The target is a bacterial zinc-ribbon 15 domain-containing protein.

Target sequence: MKEIKISKVTCQACGETDQVNNDSNHDALKKFFVWPSHTDHTGLNIYAFFCFSCGSINAAAPDAGNLKYFITYKLDKPDLKKWCINKGVDQMIVNRLTTAGYL

Starting nanobody, numbered sequentially along the chain: EVQLVESGGGLVKPGGSLRLSCAASGRTFIGNTMAWFRQAPGKEREFVSAINGIGSTYYADSVKGRFTISRDNAKNSLYLQMNSLRAEDTAVYYCAAGLEFYLSPDESEYDYWGQGTLVTVSS

Structure prediction before any mutation:
Amino acid sequence: MKEIKISKVTCQACGETDQVNNDSNHDALKKFFVWPSHTDHTGLNIYAFFCFSCGSINAAAPDAGNLKYFITYKLDKPDLKKWCINKGVDQMIVNRLTTAGYL
Amino acid sequence: EVQLVESGGGLVKPGGSLRLSCAASGRTFIGNTMAWFRQAPGKEREFVSAINGIGSTYYADSVKGRFTISRDNAKNSLYLQMNSLRAEDTAVYYCAAGLEFYLSPDESEYDYWGQGTLVTVSS
């Protein structure tokens, strides 16, 4: 996955805000888990930010030092579990999701 | 459990049209990318088209301008309008759904698959 700096994330569903980057997944105090980016067919780097406060995934791309938000959505427990397994999500994040009741 | 069921396949003459449908159940796909793939006899499965949760689309070059992908989130359904059909469009067409927002032509990015519907384009 292409690595980039991400600064401020604001959940478009609940308003929760934090400063994050690609390393934030190793910090249990961060309010977001950052899904690996994907460069789509137009060259746009699309990230998913999971909000620990409400469980919403925010799909967004970097835009001039900020984020351009596209949509929020949720995955139910079976789909979130499948995503974590398929993508090799860090066990620390899996444990945190489980403790918070999302898994 | 999640199920994807395709319909609308059949026999059509070259130059004709068909509309494929894919009904999803067991989960509502709102923000996630959905796609069509196809597999002709003796060939590997290939990407046809994808659409994301905000309606952005991506087409394989071979179908661009002839096929139109669409989705109806209220009906949890995916569609493929196929116009100007050619013999080389003959294939089993598969509906697929992933867990991600981004568009991808890579079949490995899709977690759920239908059983397929046969489209035959023949004189």
């Amino acid at each position: 996955m292409k690595e980039i700096k991400i600064s401020k994330v604001t959940c478009q569903a609940c308003g929760e805000t934090d400063q994050v980057n690609n390393d934030s997944n190793h910090d249990a105090l961060k309010k977001f888990f950052v899904w690996p980016s994907h460069t789509d067919h137009t060259g746009l780097n699309i990230y998913a930010f999971f909000c620990f406060s409400c469980g919403s995934i925010n799909a967004a791309a970097p835009d001039a030092g900020n984020l351009k938000y596209f949509i929020t959505y949720k995955l139910d427990k079976p789909d979130l579990k499948k995503w974590c397994i398929n993508k090799g999500v860090d066990q620390m994040i899996v444990n945190r999701l489980t403790t918070a009741g999302y898994l | 459990e999640v199920q994807l069921v395709e319909s609308g396949g059949g026999l059509v003459k070259p130059g004709g049209s068909l509309r494929l449908s894919c009904a999803a159940s067991g989960r509502t796909f709102i923000g996630n990318t959905m796609a069509w793939f196809r597999q002709a006899p003796g060939k590997e499965r290939e990407f046809v088209s994808a659409i994301n949760g905000i309606g952005s689309t991506y087409y394989a070059d071979s179908v661009k301008g002839r096929f139109t992908i669409s989705r109806d989130n209220a009906k949890n359904s995916l569609y493929l309008q196929m116009n100007s059909l050619r013999a080389e469009d003959t294939a089993v067409y598969y509906c697929a759904a992933g867990l991600e927002f981004y568009l991808s032509p890579d079949e490995s990015e899709y977690d759920y698959w239908g059983q397929g519907t046969l489209v035959t384009v023949s004189s």

None of these binders has been made or tested, so all structures and binding effects are predictions.

The binder with G31Y and Y58L should bind the target far less avidly than the starting design, our first reference. In that design, binder G31 in CDR1 grazes target I71 and Y73, while binder Y58 in CDR2 rests against target H41. The candidate adds one ring and removes another, but cannot be placed reliably on the target, leaving the cause unclear.

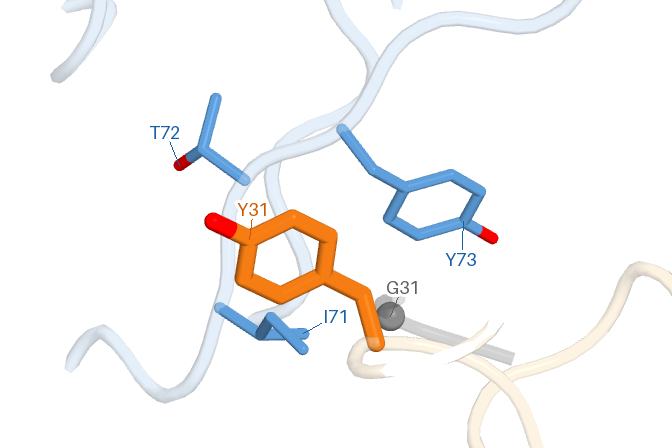
G31Y beside target I71, T72 and Y73, with the old side chain gray, the new one orange and target residues blue. In every panel, a dashed line is a polar contact in that particular model; the text counts only contacts that most of the models share.

The pair N32M and D111N is predicted to enhance affinity. In CDR1, methionine keeps the asparagine's contact with target Y73 and also reaches L75, plausibly suiting that hydrophobic surface. In CDR3, D111N gives up packing against target K82 and a hydrogen bond to N86, which it now only brushes. Neither substitution can be credited alone, and both enter the new reference.

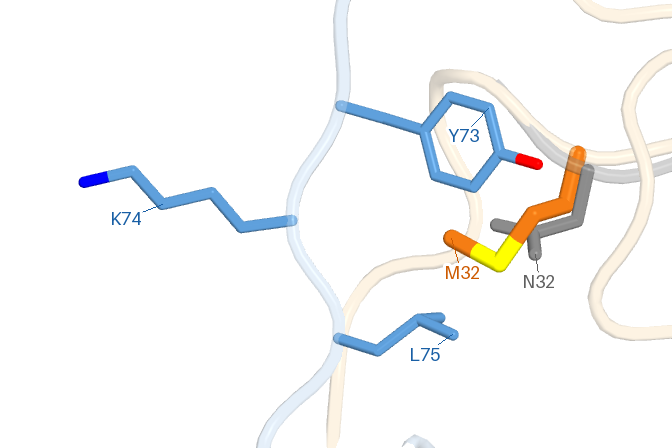
N32M beside target Y73, K74 and L75.

Carrying M32R and E100L, the candidate is probably a weaker binder than the reference. Arginine retains target Y73 and L75 and adds a salt bridge to D79. In CDR3, leucine still touches target W83 but cannot make the glutamate's hydrogen bond to it or its salt bridge to K87. Binder L99 also loses target L75. These losses may outweigh the new charge pair, and the reference stays.

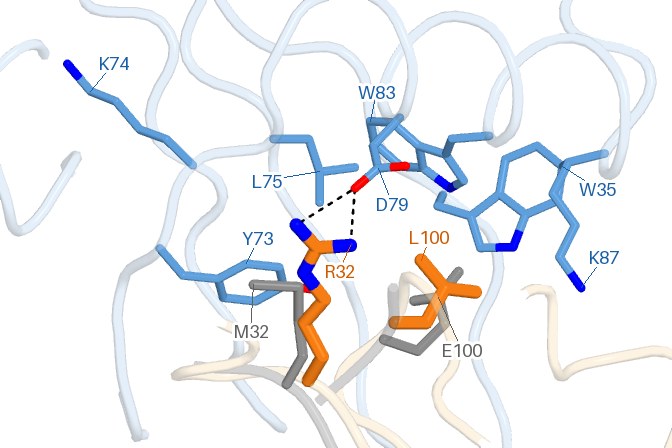
M32R and E100L with target Y73, L75, D79, W83 and K87.

With M32I, F101Y and L103T, the binder should hold the target far less tightly than the reference does. Each substitution sheds a target contact: L75 for isoleucine, F70 for tyrosine and H41 for the smaller, more polar threonine. Binder Y58 also leaves target H41, and binder E109 loses its salt bridge to target K87. The losses are too widespread to blame on one substitution.

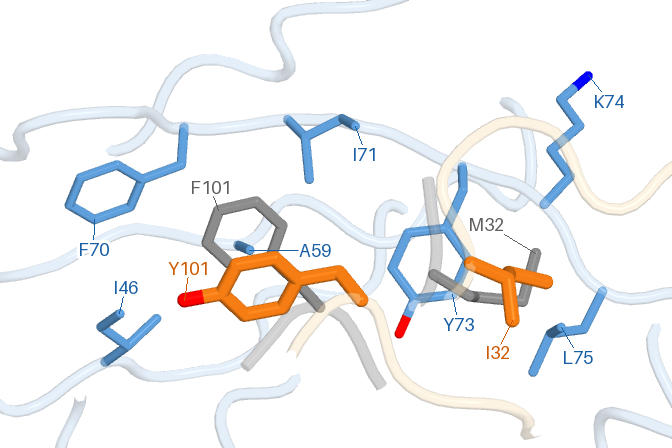
F101Y and M32I with target I46, A59, F70, I71, Y73 and L75.

The prediction for I54L with L99Y is a large loss of affinity. In the reference, binder I54 in CDR2 lies against target F70 and I71. Binder L99 in CDR3 makes a backbone hydrogen bond to target Y73 and nestles among L75, D79, K82 and W83. Tyrosine may be too bulky for that space, although no dependable model of the complex emerges to show it.

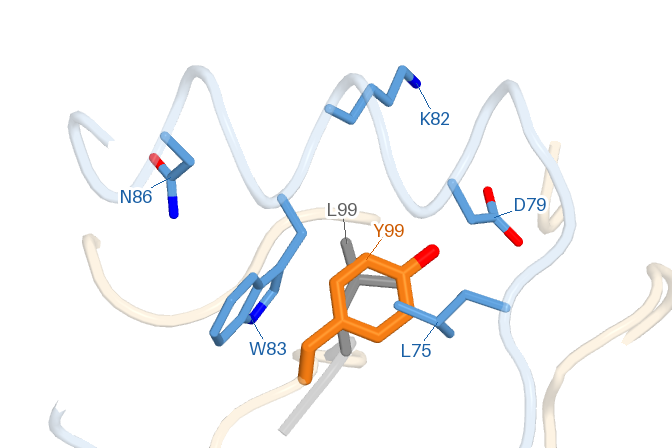
L99Y among target L75, D79, K82, W83 and N86.

Carrying I30V and F101Y, the candidate is probably a much weaker binder. Binder position 30 has no stable target contact either way. The tyrosine in CDR3 keeps target I46, A59, F70 and I71 and adds H38, while binder E100 gains a hydrogen bond to target S37. However, binder M32 loses target Y73 and L75, and binder I54 loses target F70. Both F101Y candidates fare badly, suggesting that a hydroxyl sits awkwardly in this hydrophobic patch.

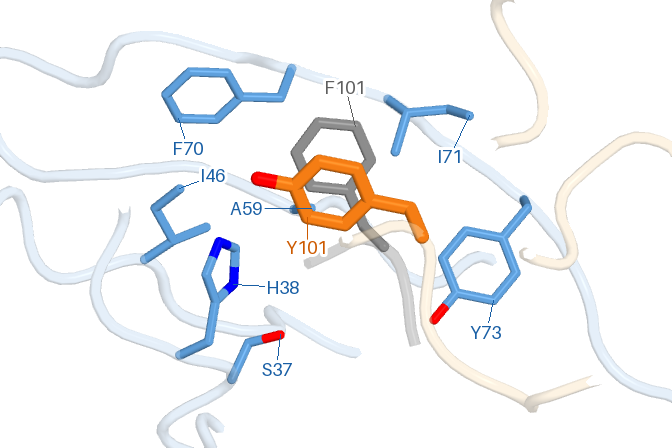
F101Y with target H38, I46, A59, F70 and I71.

The binder with I30S, M32V and D106K should bind more avidly than the reference. Serine lightly touches target I71, valine keeps Y73 but gives up L75, and binder position 106 in CDR3 has no lasting contact before or after. The salt bridge from binder E109 to target K87 disappears too. The contacts do not explain the gain, but all three substitutions join D111N in the new reference.

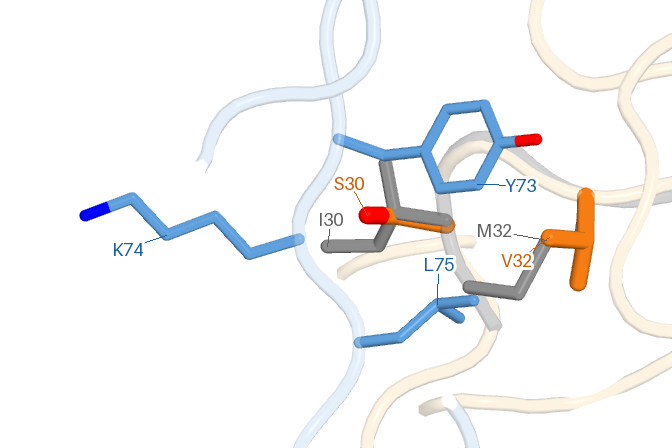
M32V and I30S with target Y73, K74 and L75.

Together, V32F, Y102F and N111E are predicted to reduce affinity sharply. Binder position 32 trades target Y73 for L75. In CDR3, F102 extends beyond target H38 to I46, A59 and F70, while binder E111 meets target K82 and W83 and hydrogen-bonds to N86. Despite these and other gains, binder I54 loses target F70 and I71, and binder L99 loses target K82. New contacts apparently need not compensate for displaced ones.

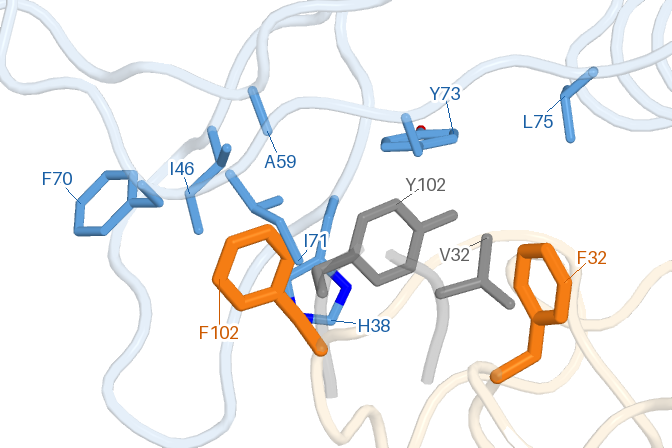
Y102F and V32F with target H38, I46, A59, F70, Y73 and L75.

With just V32F and Y102F, the candidate is probably a far weaker binder than the reference. The original side chains touch target Y73 and H38, respectively, but their replacements cannot be located with confidence. The pair is thus unfavorable even without N111E, perhaps because a rigid ring fits poorly where valine sat.

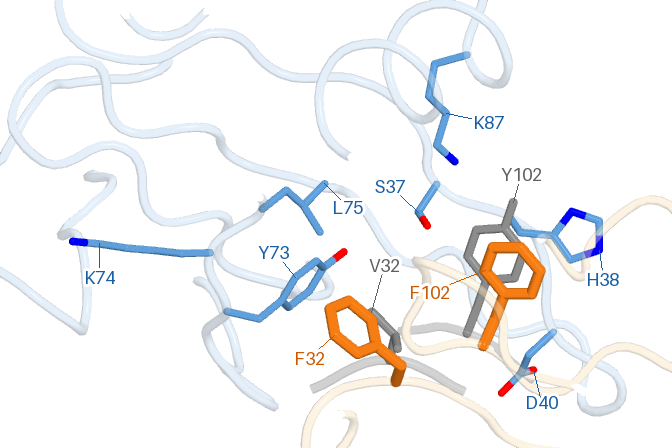
Y102F and V32F with target H38, D40, Y73 and L75.

The binder with I54T and Y102F should bind less avidly than the reference. Threonine still meets target F70 and I71, and phenylalanine still meets H38, so the contacts offer no explanation. Threonine does present less hydrophobic surface than isoleucine, and phenylalanine lacks the tyrosine's hydroxyl, so either difference could matter.

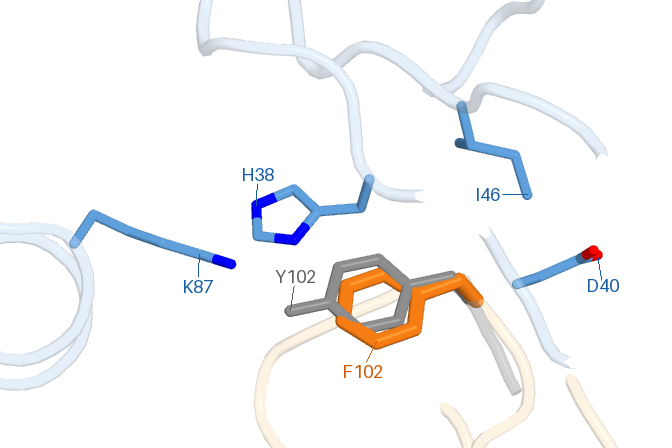
Y102F with target H38, D40, I46 and K87.

For I54L with E100D, the computed effect is strongly affinity-reducing. Leucine preserves the contacts with target F70 and I71. Aspartate keeps the salt bridge to target K87 but leaves W83 and hydrogen-bonds to S37. Binder N111 gains a hydrogen bond to target N86, while binder L103 loses target H41. One carbon shorter than glutamate, aspartate may be unable to reach both target W83 and K87.

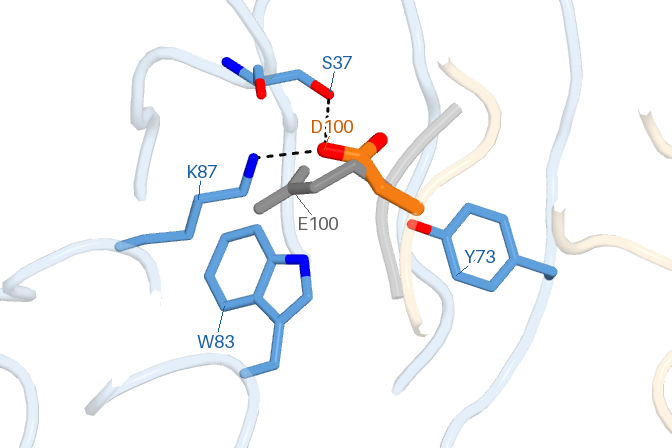
E100D with target S37, Y73, W83 and K87.

Carrying S30W, G31Y and Y58H, the candidate is expected to be a much weaker binder. Tryptophan finds no steady partner, tyrosine settles against target I71 and Y73, and histidine keeps H41. Meanwhile, binder I54 loses both target F70 and I71. A ring in place of glycine may crowd the neighboring loop, which would also fit the earlier G31Y result.

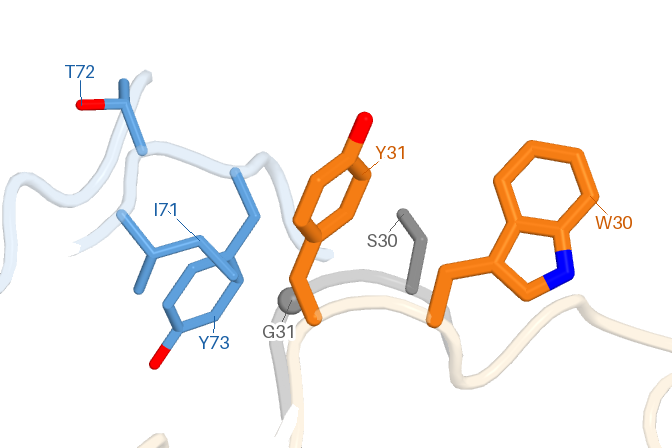
G31Y and S30W with target I71, T72 and Y73.

With V32Y, E100D and N111D, the binder should bind far less avidly than the reference. Tyrosine exchanges packing against target Y73 for a hydrogen bond to D79. Binder D100 holds target K87 but loses W83, and binder D111 recovers its original contacts with target K82 and N86. Binder L99 loses target L75 and its backbone bond to Y73, while binder Y112 now touches target K82 without hydrogen-bonding to it. Together, these changes suggest that CDR3 has shifted.

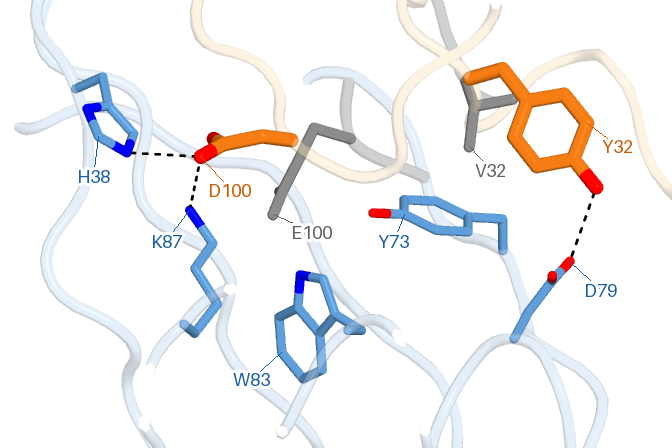
E100D and V32Y with target Y73, D79, W83 and K87.

The pair Y58T and N111L is modelled as affinity-reducing. Threonine maintains the contact with target H41, and leucine swaps a glancing touch on target N86 for packing against K82. Binder E100 also gains packing against target K87. Nothing in these contacts clearly accounts for the decline, though threonine may cover the histidine less well than an aromatic ring does.

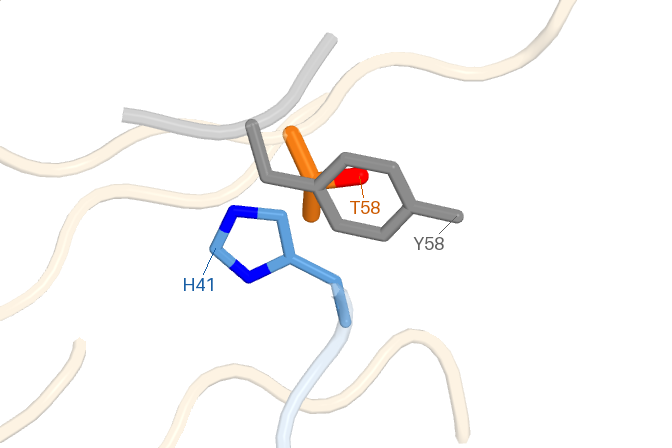
Y58T beside target H41.

Carrying R27F, Y58H and F101I, the candidate probably binds far more weakly than the reference. R27F removes the CDR1 charge that pairs with target D79, Y58H shrinks the ring beside target H41, and F101I takes the ring out of the target's hydrophobic patch around F70. Without a trustworthy bound structure, their separate effects remain unknown.

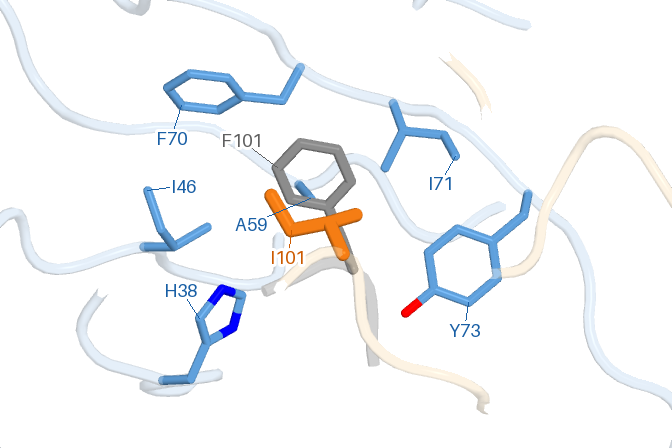
F101I with target I46, A59, F70 and I71.

The binder with Y58K and E100L should hold the target much less tightly. Lysine puts a flexible, charged chain where a ring met target H41, and leucine removes the carboxylate that engaged target W83 and K87. The binding geometry is uncertain, but the result agrees with the earlier decline involving E100L.

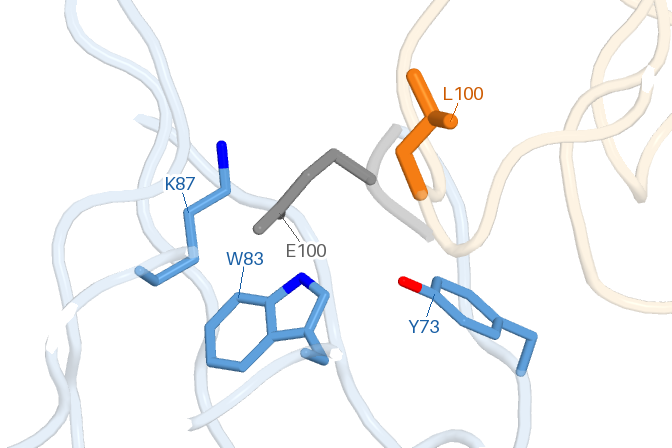
E100L with target Y73, W83 and K87.

Combining I54M and T57E is predicted to lower affinity greatly. Methionine still lies against target F70 and I71. Nearby in CDR2, glutamate loses the threonine's faint contact with target H41, and binder L103 leaves that histidine as well. Disturbance there may contribute, although the contact changes look small for so large a drop.

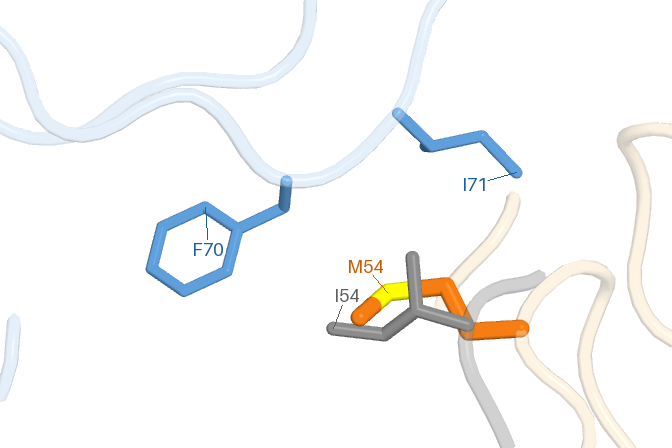
I54M beside target F70 and I71.

With S30R, Y58D and E100D, the candidate is probably a far weaker binder. Neither binder R30 nor D58 makes a stable contact, and binder L103 also lets go, so target H41 loses both main partners. Binder D100 again keeps target K87 while trading W83 for S37. A new hydrogen bond from binder N111 to target N86 appears insufficient to compensate.

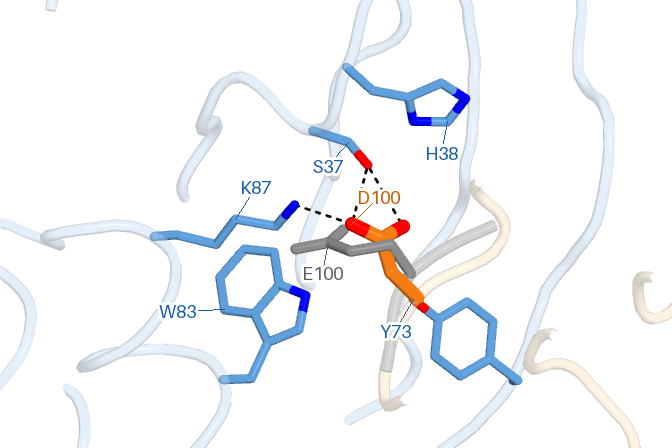
E100D with target S37, H38, W83 and K87.

The binder with Y58D, E100D and N111D should bind far less avidly than the reference. Target H41 again loses binder positions 58 and 103, and binder D100 retains only its salt bridge to target K87. Binder D111 hydrogen-bonds to target N86 and binder F101 gains target H38, but the recurring losses at target H41 and W83 seem to matter more.

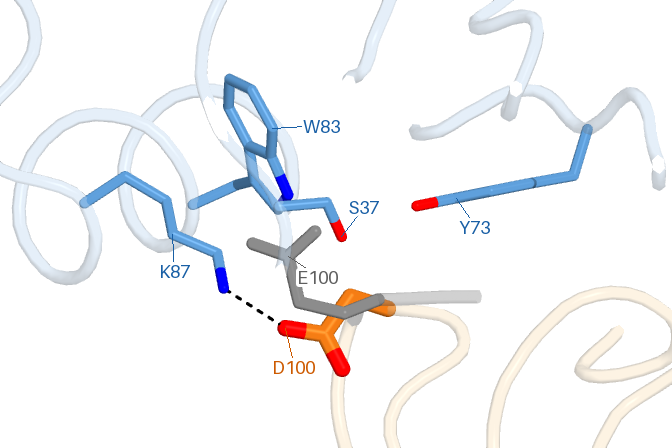
E100D with target S37, Y73, W83 and K87.

The best design overall is therefore the seventh candidate, which differs from the start by I30S, N32V, D106K and D111N. It is predicted to bind far better than the starting nanobody, with moderate confidence in its modelled interface.

Final sequence: EVQLVESGGGLVKPGGSLRLSCAASGRTFSGVTMAWFRQAPGKEREFVSAINGIGSTYYADSVKGRFTISRDNAKNSLYLQMNSLRAEDTAVYYCAAGLEFYLSPKESEYNYWGQGTLVTVSS

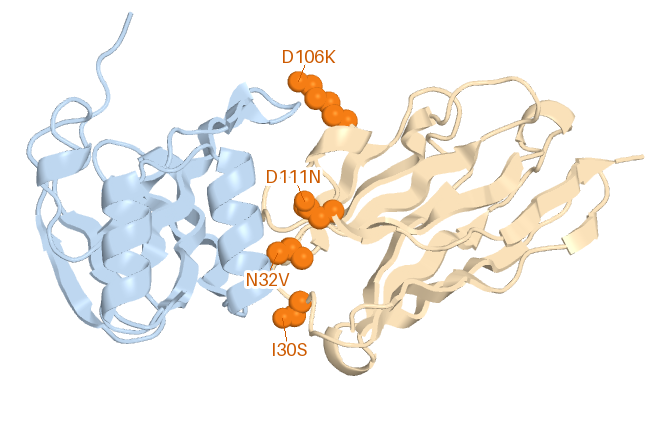
The final complex, with the target pale blue, the binder pale orange and side chains that differ from the start as orange spheres.

The predictions favor a binder anchored by CDR3, though preferences at single positions are inferred from combined substitutions. Binder L99 supplies an aliphatic side chain between target L75 and the helix bearing D79, K82 and W83, plus a backbone bond to Y73. Binder E100 has the charge and length to engage both target W83 and K87, and binder F101 offers a ring without a hydroxyl to target I46, A59, F70 and I71. Binder Y102 covers target H38, and binder Y112 hydrogen-bonds to target D79 and K82.

Around that core, the models favor positively charged binder R27 opposite target D79, hydrophobic binder I54 on target F70 and I71, and the binder's aromatic Y58 and aliphatic L103 against target H41. Valine or methionine at binder position 32, beside target Y73, accompanies each predicted gain, and position 111 does not seem to need a charge. The predictions discourage rings at binder positions 31, 32 and 99, a shorter or uncharged residue at 100, and replacements for I54, Y58 or F101, even when the candidate gains contacts elsewhere.